Side-chain swaps in a minibinder against TsaE

The target was the bacterial tRNA threonylcarbamoyladenosine biosynthesis protein TsaE.

Target sequence: MLHVRTRSVDATRQVAAALEPLVRPGDVILLSGDLGAGKTAFVQGLAVALGIQERVTSPTFTLAASYEGRLRLHHLDVYRLDNLAEVLDLDLPELLEDRAVICIEWGEVVVPELPRDFLRIRIQLGHLEEIDDARVLEIEPIGPSWVSRNQQLNLAWADWVISETEDF

Starting binder sequence: SERRLNEALNILMELMRFVNPDAAEEYARKLEEAVEKLKRGEDPKEVIKEIKEIAKEFLPYVPDEYKYEFAYLTFALLGAMREYAAQ

Computed backbone of the complex, before any changes:
Amino acid sequence: MLHVRTRSVDATRQVAAALEPLVRPGDVILLSGDLGAGKTAFVQGLAVALGIQERVTSPTFTLAASYEGRLRLHHLDVYRLDNLAEVLDLDLPELLEDRAVICIEWGEVVVPELPRDFLRIRIQLGHLEEIDDARVLEIEPIGPSWVSRNQQLNLAWADWVISETEDF
Amino acid sequence: SERRLNEALNILMELMRFVNPDAAEEYARKLEEAVEKLKRGEDPKEVIKEIKEIAKEFLPYVPDEYKYEFAYLTFALLGAMREYAAQ
């Protein structure tokens, strides 16, 4: 488990951009956190680093958006109950076949159908009261593929990584 | 394994019985019939598609506060079916 602290929305985008070189075809990234926590900002930073030229916006109402970069990015948001019938109809394994990465906001509901190898990121308000945009990203690599990247993740995020003892 | 599959199936059927008893018998019958097709060796892709159609048919009968649990358990059944078929 890694903890990353950002002091601005731009820093959250930079954390995501630093992840991009480590992202592989077939990767799944799960993003959780309250509304406005920075989930979409994280996806925006990753998309820019992938070379995606379109403006990435939250697909909360449409369920899904797809973009072409170094990898195909499928950006999903399964927050709305109104989309559950459409979510059930998705062929998630097929989405991964096209040299794709899937970023899912609120994606815990679909985890049982996905490979048991994914990166979980929970974004929470930071403990730095003097900085309104402060966030803590709780990073959990799940499964052998992502766990094998732990040291690379630490190096990529060295400027933002915090100690659990310092945060207590 | 078949134990994992049966467990996922039973949990999902029990949810429907709890949240909508009137729909639960027909739901359980359809699910059990589809899962038996998988156990008999029918094409896993077609049975998975059938389970998704059953889930979409019954989603409106699930109260809003249970819809995410229903979807989660449906995906858990699908995952167990894929594991069963891959053995």

All structures and binding changes here were computed, not measured.

The first mutant put aspartate in place of binder Lys56, which had touched target Ala85 and formed a salt bridge with Asp89. It was predicted to bind worse than the starting design, which remained the current lead. The aspartate sat near target Asp89, probably turning an attraction into a repulsion.

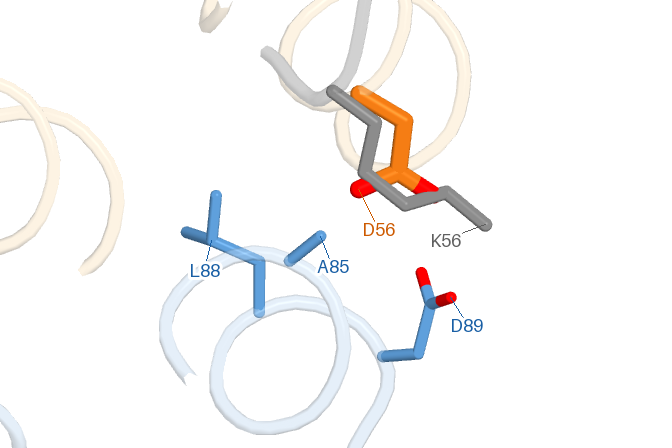
Aspartate in place of binder Lys56 near target Ala85, Leu88 and Asp89, with the old side chain gray, the new one orange and the target's residues blue. These views use one predicted model apiece and draw its polar contacts as dashes; the discussion ignores those that don't recur across predictions.

Next came phenylalanine in place of binder Ala55 and asparagine in place of Phe75. The alanine had touched target Leu88, while Phe75 had nestled among target Val87, Leu88, Val110, Pro112 and Glu113. Predicted binding was far weaker, and the complex could not be modelled reliably. Losing a ring from a mostly hydrophobic patch could explain this, as could crowding at position 55.

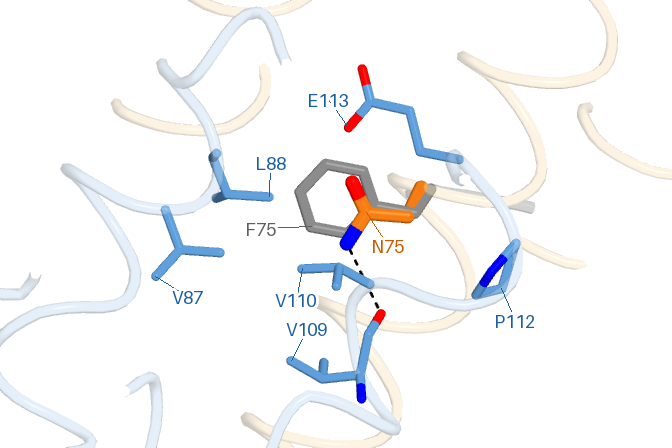
Asparagine in place of binder Phe75, with target Val87, Leu88, Val110 and Pro112.

Another mutant had phenylalanine in place of binder Tyr72, which lay against target Val109 and Pro112, and tryptophan in place of binder Thr74, which met target Leu88. It underperformed the current lead in silico. Both new rings kept those partners, but binder Ala55 lost target Leu88 and binder Lys56 lost target Ala85. The bulky tryptophan may have shifted how the helices sat.

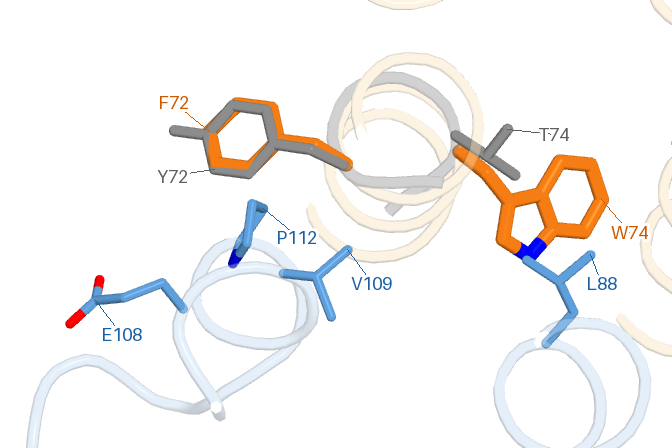
Phenylalanine in place of binder Tyr72 and tryptophan in place of Thr74, with target Leu88, Val109 and Pro112.

Glutamate then went in place of binder Arg82, which had touched target Pro93 and made a salt bridge with Glu113. This mutant was predicted to bind better and became the current lead. The glutamate sat beside the like-charged target Glu113, so its own contacts did not explain the gain. Binder Phe75 newly reached target Leu92 and Val109, perhaps reflecting a closer hydrophobic fit.

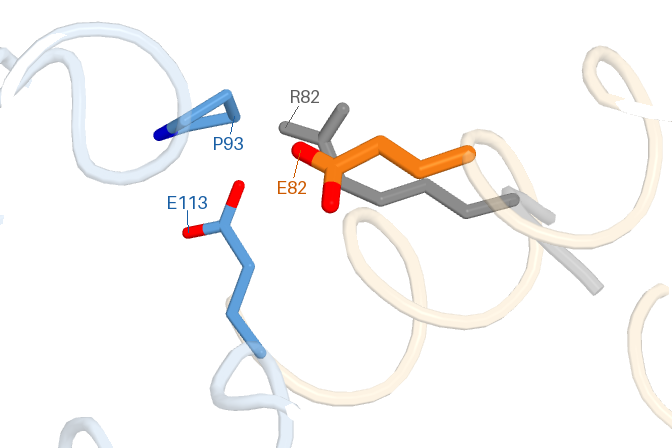
Glutamate in place of binder Arg82, with target Pro93 and Glu113.

On that background came methionine in place of binder Ala55, a neighbour of target Leu88, and tryptophan in place of binder Tyr72, which covered target Val109 and Pro112. The pair scored far below the current lead. No dependable binding geometry emerged. Both swaps added bulk, so crowding was plausible, but neither could be singled out.

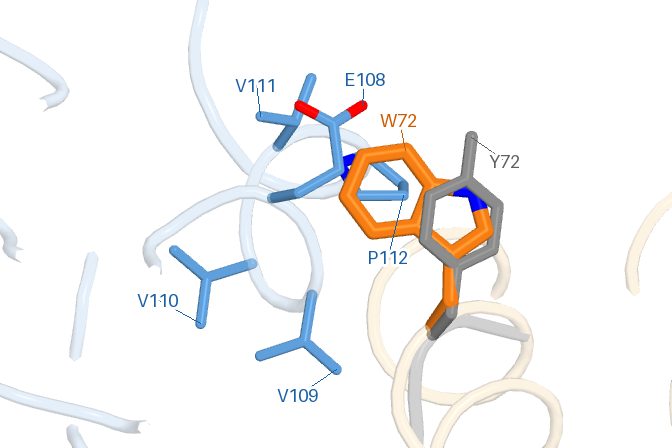
Tryptophan in place of binder Tyr72, overlaid on the earlier design's pose near target Glu108, Val109 and Pro112.

Tryptophan in place of binder Tyr72 was also paired with tyrosine in place of Lys67, which had only grazed target Leu81 and Leu84. These swaps were expected to hurt greatly. Tyr67 hydrogen-bonded to the backbone of target Leu81, and Trp72 kept target Val109 and Pro112. However, binder Ala55 lost target Leu88, and binder Lys52 moved its backbone hydrogen bond from target Leu90 to Leu88. The larger rings may have disturbed the wider fit.

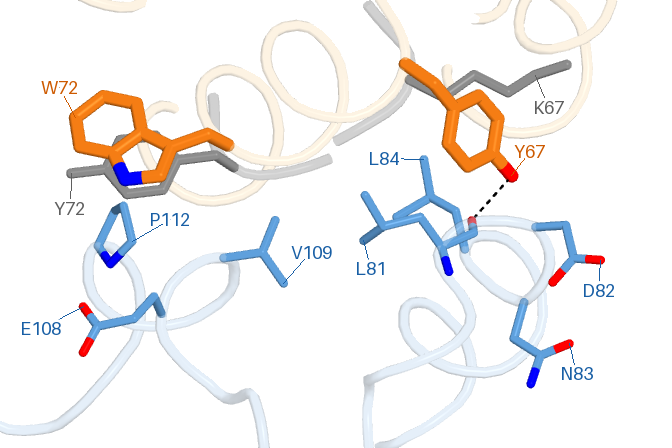
Tyrosine in place of binder Lys67 and tryptophan in place of Tyr72, with target Leu81, Leu84, Val109 and Pro112.

The following mutant carried valine in place of binder Asp64 and glutamate in place of Tyr68. Both originals had touched target Leu81, and the tyrosine had also met target Leu84 and hydrogen-bonded to the backbone of Tyr79 and Leu81. Predicted binding was weaker. Val64 made no lasting contact, and Glu68 only rested against target Leu81. A charged side chain was probably a poor substitute for a ring that both covered leucines and reached the backbone, though the valine may have contributed.

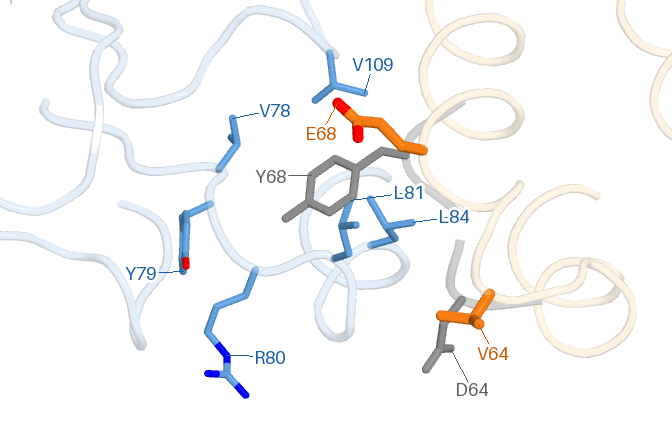
Glutamate in place of binder Tyr68 and valine in place of Asp64, with target Tyr79, Leu81 and Leu84.

Leucine in place of binder Ala55 came next, with glutamate in place of both Phe75 and Ala76. The alanines had touched target Leu88 and Pro112 respectively, and the phenylalanine had spanned the patch between them. The mutant was predicted to bind far worse, with no trustworthy placement on the target. Burying carboxylates against hydrophobic residues and near target Glu113 was a likely cost.

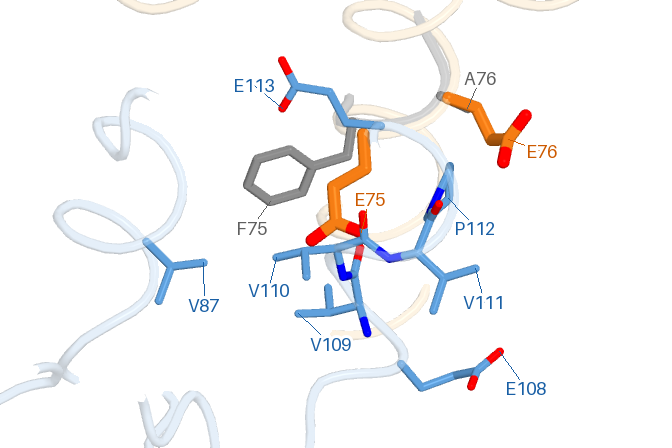
Glutamate in place of binder Phe75 and Ala76, overlaid on the earlier design's pose near target Val110, Pro112 and Glu113.

A further mutant combined histidine in place of binder Tyr68, isoleucine in place of Leu78 and arginine in place of Glu82. The tyrosine had engaged target Tyr79, Leu81 and Leu84, while the other two had touched target Glu113. It scored below the current lead. His68 kept a hydrogen bond to the backbone of target Tyr79 and Arg82 regained its salt bridge, but Ile78 only brushed target Glu113 and binder Phe75 lost target Leu92. Looser packing may have been responsible.

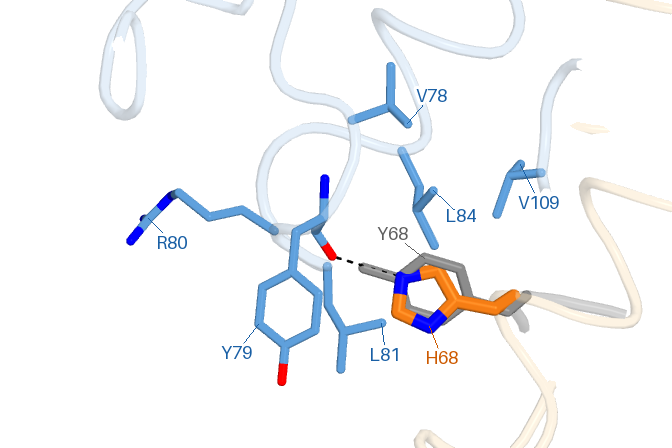
Histidine in place of binder Tyr68, with target Tyr79, Leu81, Leu84 and Val109.

Then came arginine in place of binder Lys52, valine in place of Ala71 and arginine in place of Gly79. The lysine had hydrogen-bonded to the backbone of target Leu90. The alanine had just skimmed target Leu84, Leu88 and Val109, as the glycine had target Pro112 and Glu113. This mutant outperformed the current lead in silico and replaced it, keeping Glu82.

Arg52 hydrogen-bonded to the backbone of target Leu88 and Leu90 and formed a salt bridge with Glu113. Val71 settled against the hydrophobic residues that alanine had scarcely reached, and Arg79 hydrogen-bonded to the backbone of target Pro112 and Leu114. Filling underused space probably helped, although no swap was tested alone.

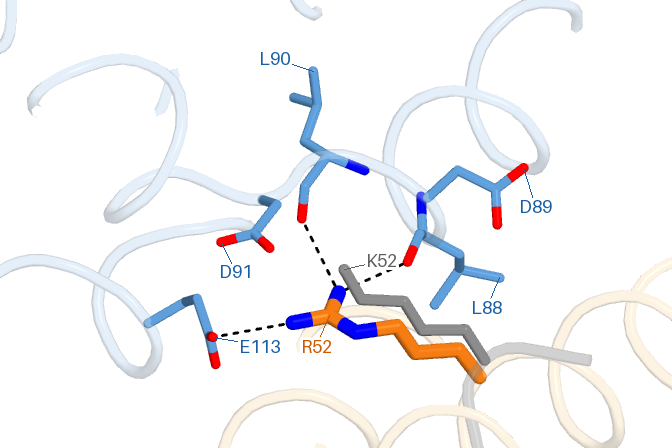
Arginine in place of binder Lys52, with target Leu88, Leu90 and Glu113.

The next mutant had tryptophan in place of binder Arg52, arginine in place of Glu53 and isoleucine in place of Val71. Arg52 and Val71 had made the contacts just described, and Glu53 had sat near the like-charged target Asp89. Predicted binding was much weaker, and the docking was uncertain. Added bulk may have outweighed any benefit from reversing the charge.

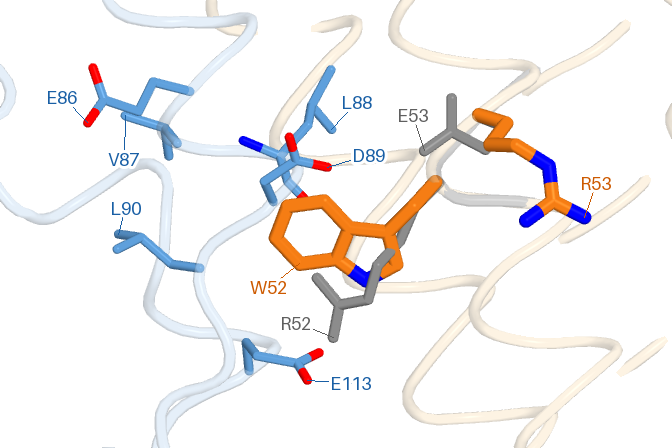
Tryptophan in place of binder Arg52 and arginine in place of Glu53, overlaid on the earlier design's pose near target Leu88, Asp89 and Glu113.

Phenylalanine was tried in place of binder Leu78, which by then only grazed target Glu113. Predicted binding was about the same, and the current lead was kept. The ring made equally slight contact, suggesting a position at the rim of the interface.

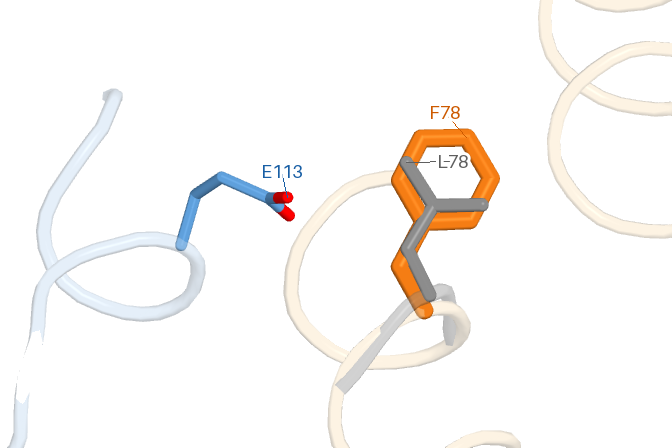
Phenylalanine in place of binder Leu78, with target Glu113.

Arginine went in place of binder Val47, which had no consistent contact with the target. The mutant scored about level with the current lead and was not carried forward. The arginine found no partner either, presumably lying too far from the target.

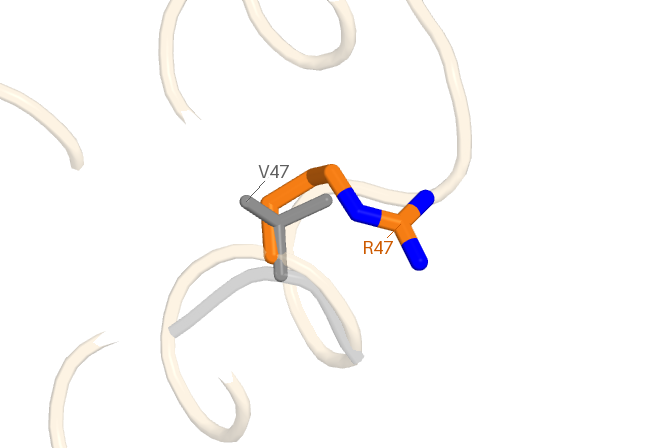
Arginine in place of binder Val47, with no target residue close enough to draw.

Tryptophan in place of binder Tyr68 was then combined with tyrosine in place of Thr74. Tyr68 had hydrogen-bonded to the backbone of target Tyr79 and lain against Leu81, Leu84 and Val109, while the threonine had touched target Leu88. The mutant underperformed by a wide margin in silico. Trp68 lost the hydrogen bond and target Leu84. Tyr74 gained a hydrogen bond to the backbone of target Leu88, but binder Ala55 and Phe75 both lost that leucine, and binder Arg52 lost its salt bridge. The larger rings may have wedged the surfaces apart.

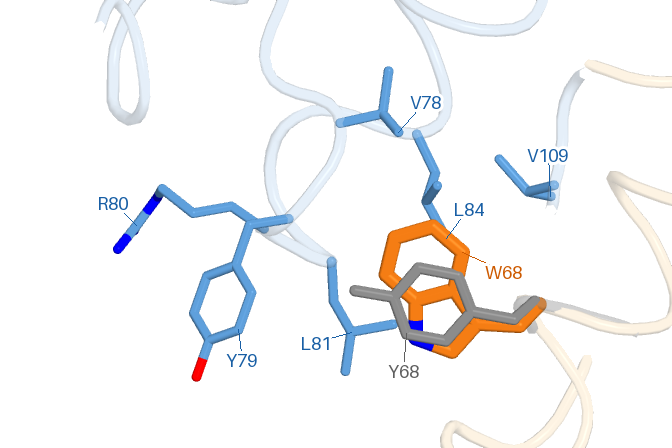
Tryptophan in place of binder Tyr68, with target Tyr79, Leu81, Leu84 and Val109.

Another mutant put glutamate in place of binder Asp64, tyrosine in place of Phe75 and leucine in place of Ala76. The originals had touched target Leu81, the patch around Val87 and Val110, and Pro112, respectively. It was predicted to bind far worse, and no convincing complex formed. A buried hydroxyl at position 75 or crowding at 76 could have been the cause.

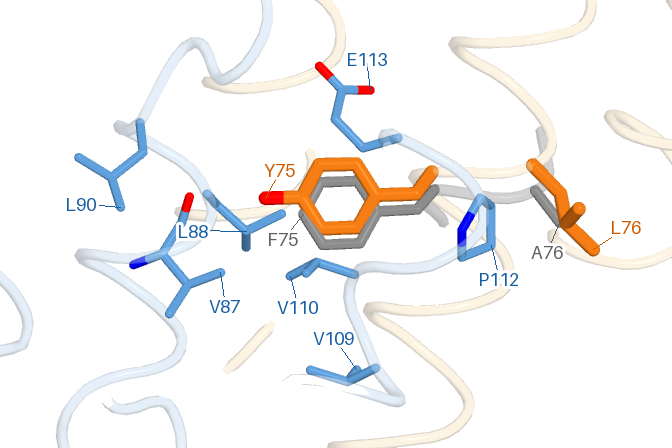
Tyrosine in place of binder Phe75 and leucine in place of Ala76, with target Val87, Leu88, Val110 and Pro112.

Valine was put in place of binder Leu59, which had rested against target Leu84 and Ala85. The swap was expected to hurt. Valine held neither contact, probably because it was too short to reach despite being hydrophobic.

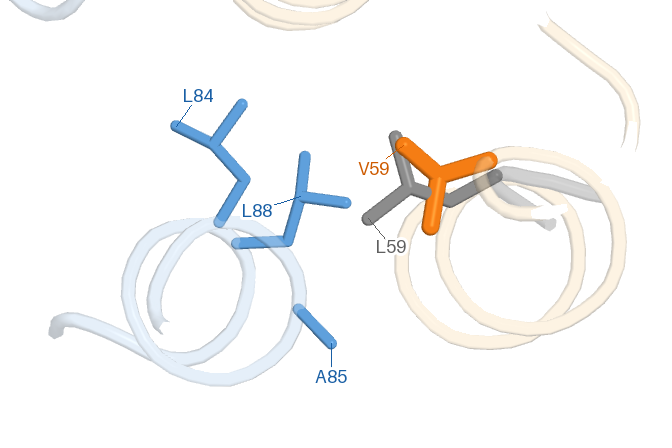
Valine in place of binder Leu59, with target Leu84, Ala85 and Leu88.

Isoleucine in place of binder Arg52 came with arginine in place of Glu82. Arg52 had bonded to the target's backbone and paired with its Glu113, a residue that binder Glu82 also sat beside. This mutant scored above the current lead and took its place. Ile52 traded the polar bonds for hydrophobic contact with target Leu88, while Arg82 took over the salt bridge. Binder Arg79 leaned on target Pro112 but lost its bond to Leu114. Since glutamate had earlier been favored at position 82, the preference there may have depended on position 52, or the isoleucine may have supplied the whole gain.

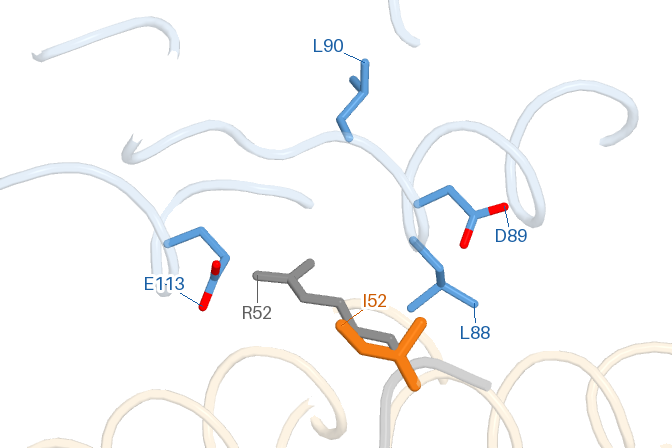
Isoleucine in place of binder Arg52, with target Leu88, Leu90 and Glu113.

Phenylalanine in place of binder Ile52 was tried with methionine in place of Lys67 and isoleucine in place of Tyr72. Ile52 had touched target Leu88, the lysine target Leu81, and the tyrosine target Val109 and Pro112. Predicted binding was far weaker. The modelled complex was too uncertain for contacts to explain why.

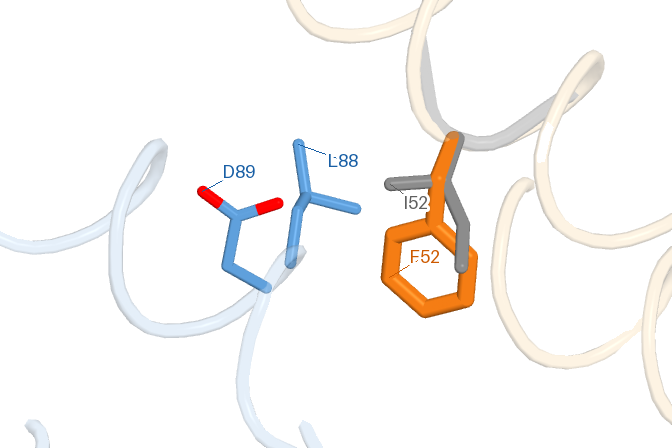
Phenylalanine in place of binder Ile52, overlaid on the earlier design's pose near target Leu88 and Asp89.

The best design overall differed from the start by isoleucine in place of Lys52, valine in place of Ala71 and arginine in place of Gly79, with Arg82 restored. It was predicted to bind far better than the start, through a confidently modelled interface.

Final binder sequence: SERRLNEALNILMELMRFVNPDAAEEYARKLEEAVEKLKRGEDPKEVIKEIIEIAKEFLPYVPDEYKYEFVYLTFALLRAMREYAAQ

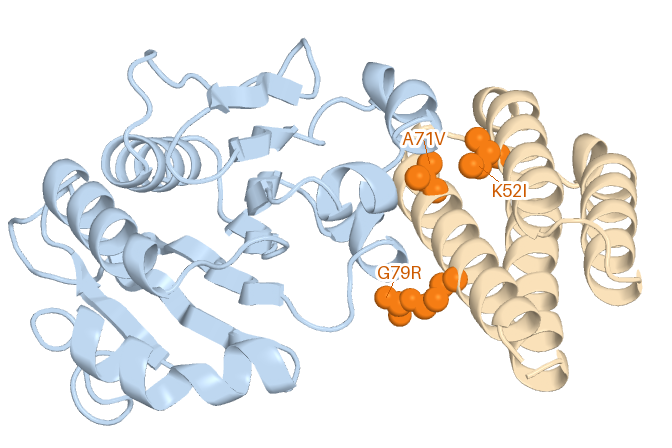
The whole final complex, with the target pale blue, the binder pale orange and the side chains that differ from the start as orange spheres.

The predictions favored a binder that closely covered the hydrophobic surface formed by target Leu81, Leu84, Val87, Leu88, Val109, Val110 and Pro112. On the binder's fourth helix, that meant phenylalanine at 75, tyrosines at 68 and 72, and a modest hydrophobic residue such as valine at 71, with Tyr68 also hydrogen-bonding to the target's backbone. On its third helix, it meant the reach of leucine at 59 and, in the best combination, isoleucine at 52. Around this core, the predictions favored a positive charge at binder position 56 facing target Asp89. Binder Arg79 against target Pro112 and binder Arg82 beside target Glu113 were favored only in combination with other swaps.

The predictions disfavored an acid at binder position 56 and a shorter side chain at 59. Mutants with more polar residues at 75, replacements for either tyrosine, aromatic rings at 52, or extra bulk at 55, 74 or 76 also underperformed in silico, although those swaps were never isolated.